# Side-chain substitutions in a minibinder against a vWA domain-containing protein

A surface that mixes nonpolar and polar groups poses a double problem: a binder must cover the exposed hydrocarbon while replacing the hydrogen bonds that polar groups lose when water is displaced. The site studied here, on a vWA domain-containing protein from Steroidobacteraceae, was such a surface. Every structure and binding effect described below was computed rather than measured.

Target sequence: MAPATRQLTSIRRRASRRVHWVRTLASKGPEPLRWEHLRFRPGARQIRTLHCLLIDCSASMLLSQQLAAAKGMLMQLIQMAYDQQADIAIIGFAGAEARVFVGPTRARPPTSIHAEEWLRPVRGGGATPLTRGIAAASRLLAQAKQSRSQQNTWLWLLTDGRSTESPPRPTAADNIVVIDCERSRVRLRGCLTLAERWAAQYIDLGNRPSRQTASVEAQRGIES

Starting minibinder: MKKKRREKIYKEMKEVLKFFKKNGISKEEILKILRSLPPEYFVIFFSLLIKHNYFFFFFSFFI

In the starting model, the binder's third helix lay against target M73, W154, W156 and I203. Its first helix met target V22 and L25, while its second and fourth reached the target helix bearing Q76. Each variant was made from the running best, initially this design, and compared with it.

## Y10L

Y10L made no difference to predicted complex formation. Neither tyrosine nor leucine at this first-helix position engaged the target steadily. Binder R6 lost its contact with target Q201 at no evident cost, and the starting design was retained.

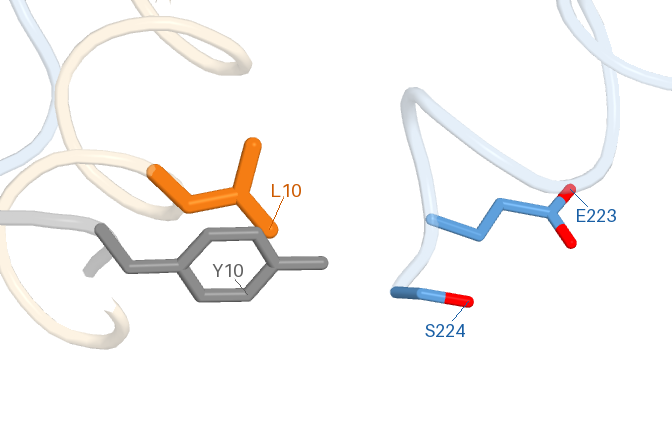
Binder Y10L, with the old side chain in gray, the new one in orange and target E223 and S224 in blue. Throughout, dashed lines are the polar contacts of just the one model drawn; a bond that most other predictions lack is treated as absent in the text.

## E15K/E40N/S47Q

E15K/E40N/S47Q left an about equally good binder in the prediction and was not kept. Binder position 15 stayed off the interface. In the third helix, N40 preserved the contact with target W154 and hydrogen-bonded to target Q201, while Q47 bonded to the backbone of target Y202. The pose shifted, however, and binder R6 and I63 lost contacts, possibly offsetting the new bonds.

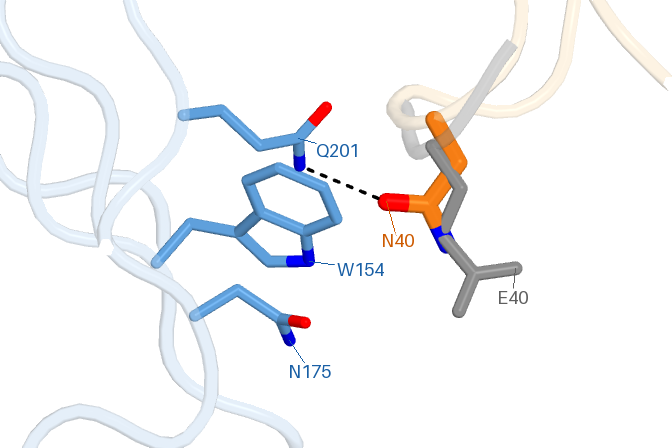
Binder E40N with target W154, N175 and Q201.

## F19Y/R35K/K51E

With F19Y/R35K/K51E, the complex was predicted to form far less readily, and the variant was discarded. Binder F19 had rested on target L25 and K28, whereas K51 only grazed the target. Binder R35 had made a hydrogen bond to target Q76 and a salt bridge with target D83. The variant could not be placed reliably, so neither its contacts nor the responsible substitution could be identified.

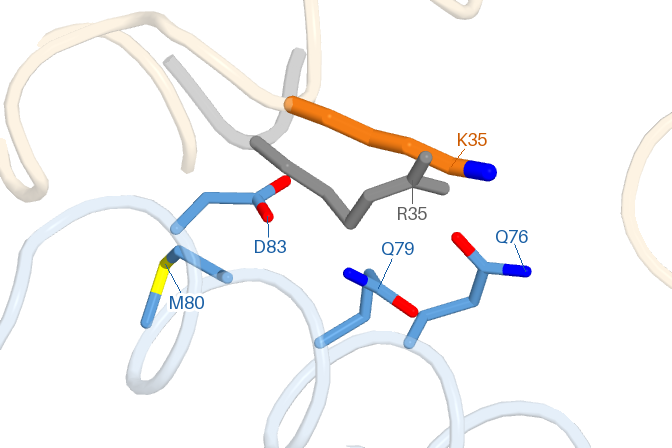
Binder R35K with target Q76, Q79, M80 and D83.

## K51L

Carrying K51L alone, the binder was expected to attach far less firmly, and the substitution was dropped. No dependable pose emerged. The third-helix lysine had merely brushed target S224, so its contacts did not explain the loss.

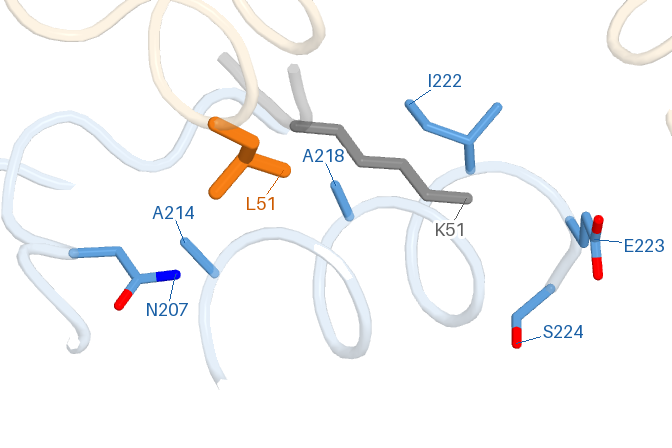
Binder K51L with nearby target residues, including N207, E223 and S224.

## I33V/R35Q/F62Y

Predicted binding improved after I33V/R35Q/F62Y, which became the running best. In the second helix, the smaller V33 still met target W21. Binder Q35 kept the hydrogen bond to target Q76, as an amide can, but gave up contacts with target M80, D83 and Q84. Near the binder's C-terminus, Y62 leaned chiefly on target G72, with less hold on M75 and Q76. The pose shifted, bringing binder F42 against target Q76. The salt bridge thus appeared dispensable, although no single substitution could be credited.

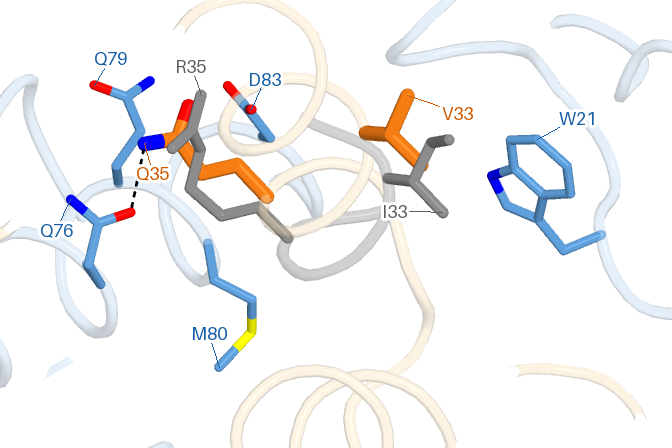
Binder R35Q and I33V with target W21, Q76, Q79, M80 and D83.

## N23S/E40Q

The computed consequence of N23S/E40Q was a loss in complex formation, and the pair was not adopted. Binder position 23 had no persistent contact in either form, and Q40 lay against target W154 as glutamate had. The pose moved, but these contacts offered no explanation.

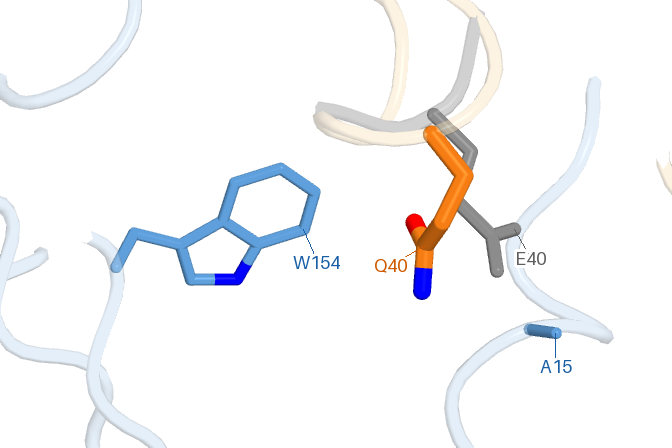
Binder E40Q with target A15 and W154.

## V16W/Q35H

V16W/Q35H yielded a weaker predicted binder and was set aside. Binder V16 had been skimming target L25, whereas tryptophan settled on target V22. Binder H35 retained the bond to target Q76, added one to D83 and reached M80. The bulkier rings may have won these contacts at the expense of overall fit, since the pose shifted.

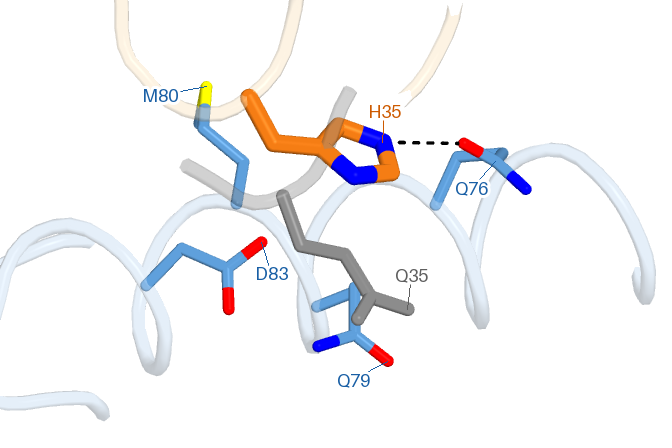
Binder Q35H with target Q76, Q79, M80 and D83.

## S47Q

With S47Q alone, the modelled complex formed more readily, and this variant became the running best. Serine had scarcely reached target Y202 and I203, while the longer glutamine hydrogen-bonded to the backbone of Y202. Satisfying a polar group on that strand plausibly supplied the gain, despite binder V43 losing contact with target V177. The same substitution had brought no net benefit within E15K/E40N/S47Q, suggesting that its companions or the earlier background mattered.

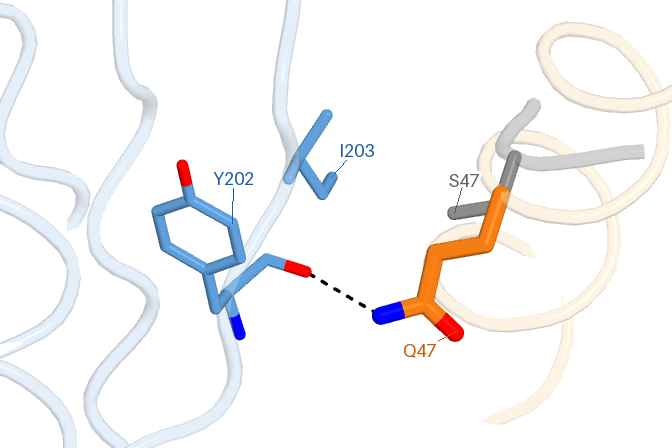
Binder S47Q with target Y202 and I203.

## F19Y/F46M

Bearing F19Y/F46M, the binder was predicted to attach more firmly, and both substitutions were carried forward. Binder F19 had by then come to lie on target L33 and W35. In the new pose, tyrosine, which adds a hydroxyl to the ring, met target L25 and G29 and hydrogen-bonded to K28. Binder F20 also reached target L25. In the third helix, the flexible M46 kept target M73 and I203 but relinquished L205. The contributions of the two substitutions could not be separated.

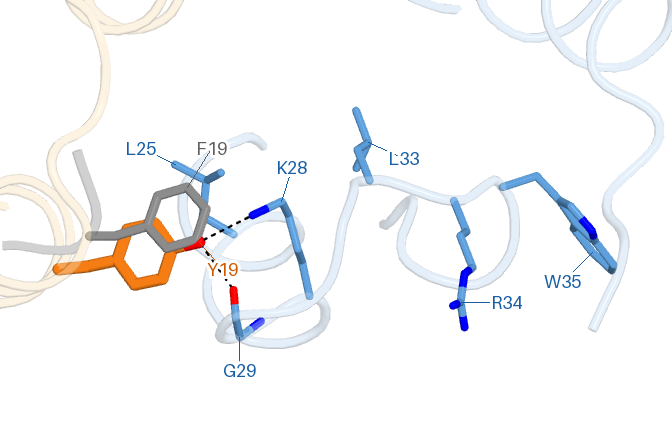
Binder F19Y with target L25, K28, G29, L33, R34 and W35.

## K32L/K51D

Computed binding was essentially unchanged after K32L/K51D, so the running best stood. Neither lysine had held a steady contact, whereas L32 met target W21 and D51 hydrogen-bonded to target N207. Against these gains, binder Y19 exchanged target L25 and K28 for A26, and binder F42 lost target M73. Lysine at binder position 51 was therefore not essential in this background.

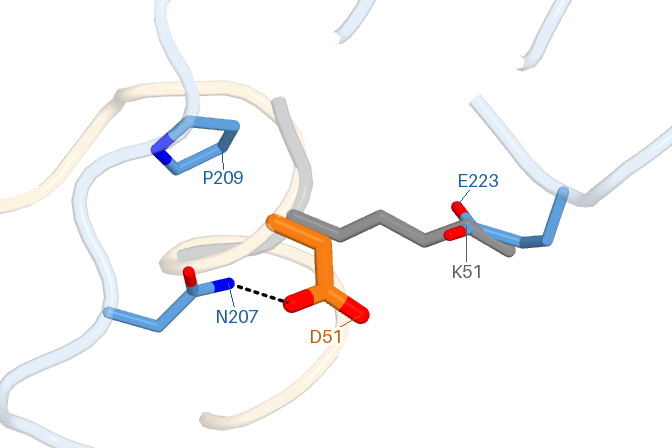
Binder K51D with target N207, P209 and E223.

## Y19W/P39N/Y62F

Y19W/P39N/Y62F brought a large predicted loss in complex formation and was discarded. No credible pose remained. Binder P39 had nestled against target H51, M80 and W154, a largely nonpolar patch that asparagine might suit poorly. Tryptophan also lacked the hydroxyl of binder Y19, while Y62 had made only glancing contact. The blame could not be assigned to any one change.

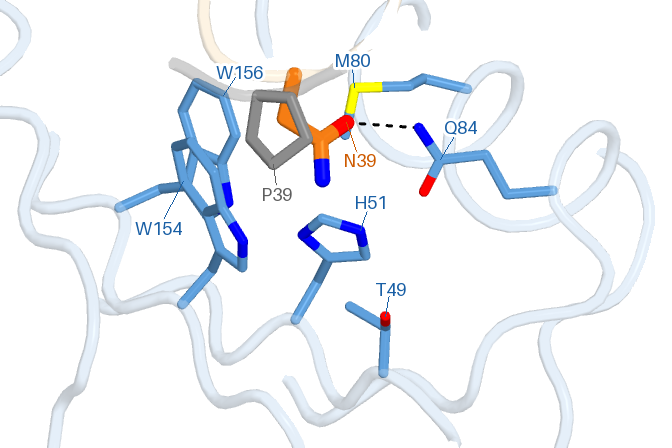
Binder P39N with surrounding target residues, including H51, M80 and W154.

## N23Y

N23Y produced a binder of similar predicted strength and was not retained. Asparagine in the first helix had grazed target P30, and tyrosine covered both G29 and P30. The shifted pose added a salt bridge between binder E12 and target R41 but broke the bond from binder Y19 to target K28, perhaps an even exchange.

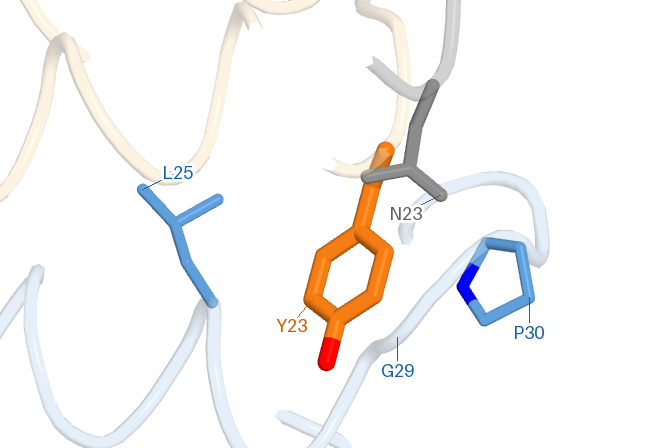
Binder N23Y with target L25, G29 and P30.

## V16Y/Y19H/L37W

After V16Y/Y19H/L37W, the complex was expected to form far less readily, and the running best was kept. Binder Y16 met target W35 in place of V22, and H19 had no lasting contact. Binder W37, in a loop, kept the backbone hydrogen bond with target Q84 and added target W35 and F40. These aromatic contacts may have drawn the binder out of position, because its F20, V33 and Q35 lost their respective interactions with target L25, W21 and Q76.

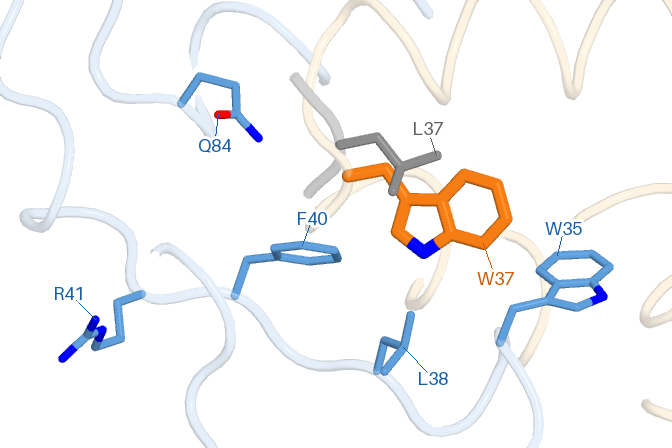
Binder L37W with target W35, L38, F40, R41 and Q84.

## F20T/M46S/I63V

Carrying F20T/M46S/I63V, the modelled binder attached about as firmly as before, and the variant was not adopted. Binder T20 lost target L25, S46 only brushed target M73 and I203, and position 63 remained free. In the altered pose, binder F56 and F58 reached target A214 and Q76, respectively, which may have compensated for the smaller side chains.

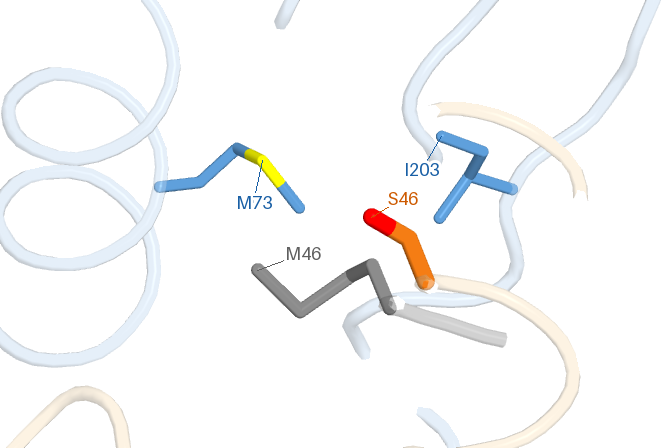
Binder M46S with target M73 and I203.

## E29N/F42M/F55W

Predicted binding was reduced after E29N/F42M/F55W, which was not kept. Binder F42 had sat among target M73, Q76, L77, M80 and W156, of which methionine retained only Q76 and M80. Poorer filling of this hydrophobic pocket was a likely cause, though it was not isolated. Binder position 29 stayed off the interface, while W55 in the fourth helix lay against target R183 and R208, where phenylalanine had made only faint contact. The pose shifted, and binder P39 and F59 lost some packing.

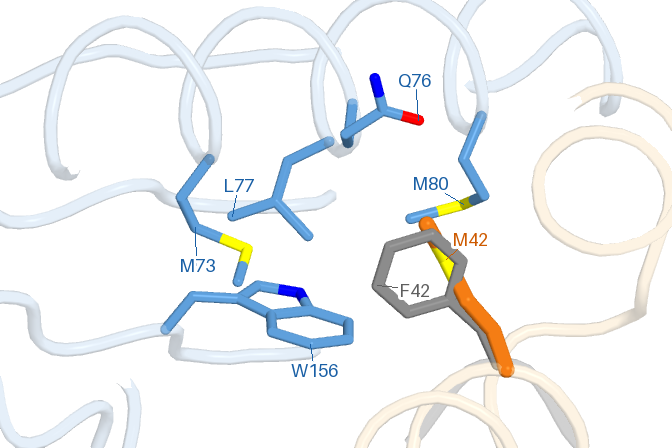
Binder F42M with target M73, Q76, L77, M80 and W156.

## The resulting design

The best design overall combined F19Y/I33V/R35Q/F46M/S47Q/F62Y. It was predicted to bind far better than the starting design, through a confidently modelled interface.

Final sequence: MKKKRREKIYKEMKEVLKYFKKNGISKEEILKVLQSLPPEYFVIFMQLLIKHNYFFFFFSFYI

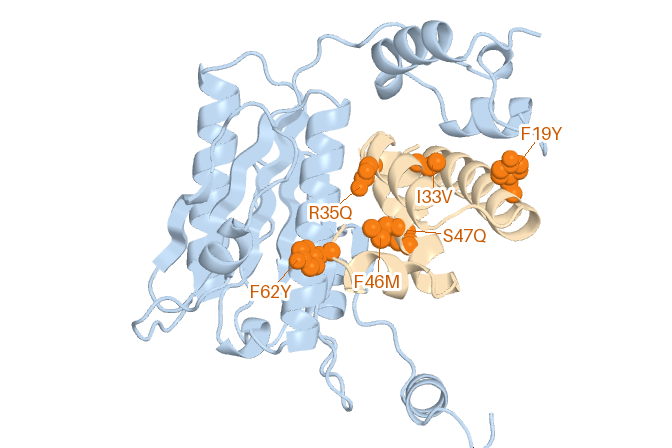
The whole final complex, with the target in pale blue, the binder in pale orange and the side chains that differ from the start as orange spheres.

The predictions favored a hydrophobic core on the binder's third helix: proline at 39 against target H51 and W154, an aromatic ring at 42 among target M73, L77, M80 and W156, and nonpolar V43 and I50 along the target segment from Q201 to L205. Binder F59 extended this packing to target A69 and G72. Binder positions 43, 50 and 59 were never varied, and position 46 appeared tolerant of a smaller side chain.

Around that core, the models favored neutral hydrogen-bonding side chains on the binder. The clearest case was glutamine at 47, reaching the backbone of target Y202. Glutamine at 35, facing target Q76, and tyrosine at 19, facing target K28, were supported only in combinations. The predictions argued against leucine at binder position 51 and, less directly, against large aromatics at 16 or 37 and the replacement of P39 or F42. Added contacts often brought no predicted benefit when they came with a disturbance of the existing fit.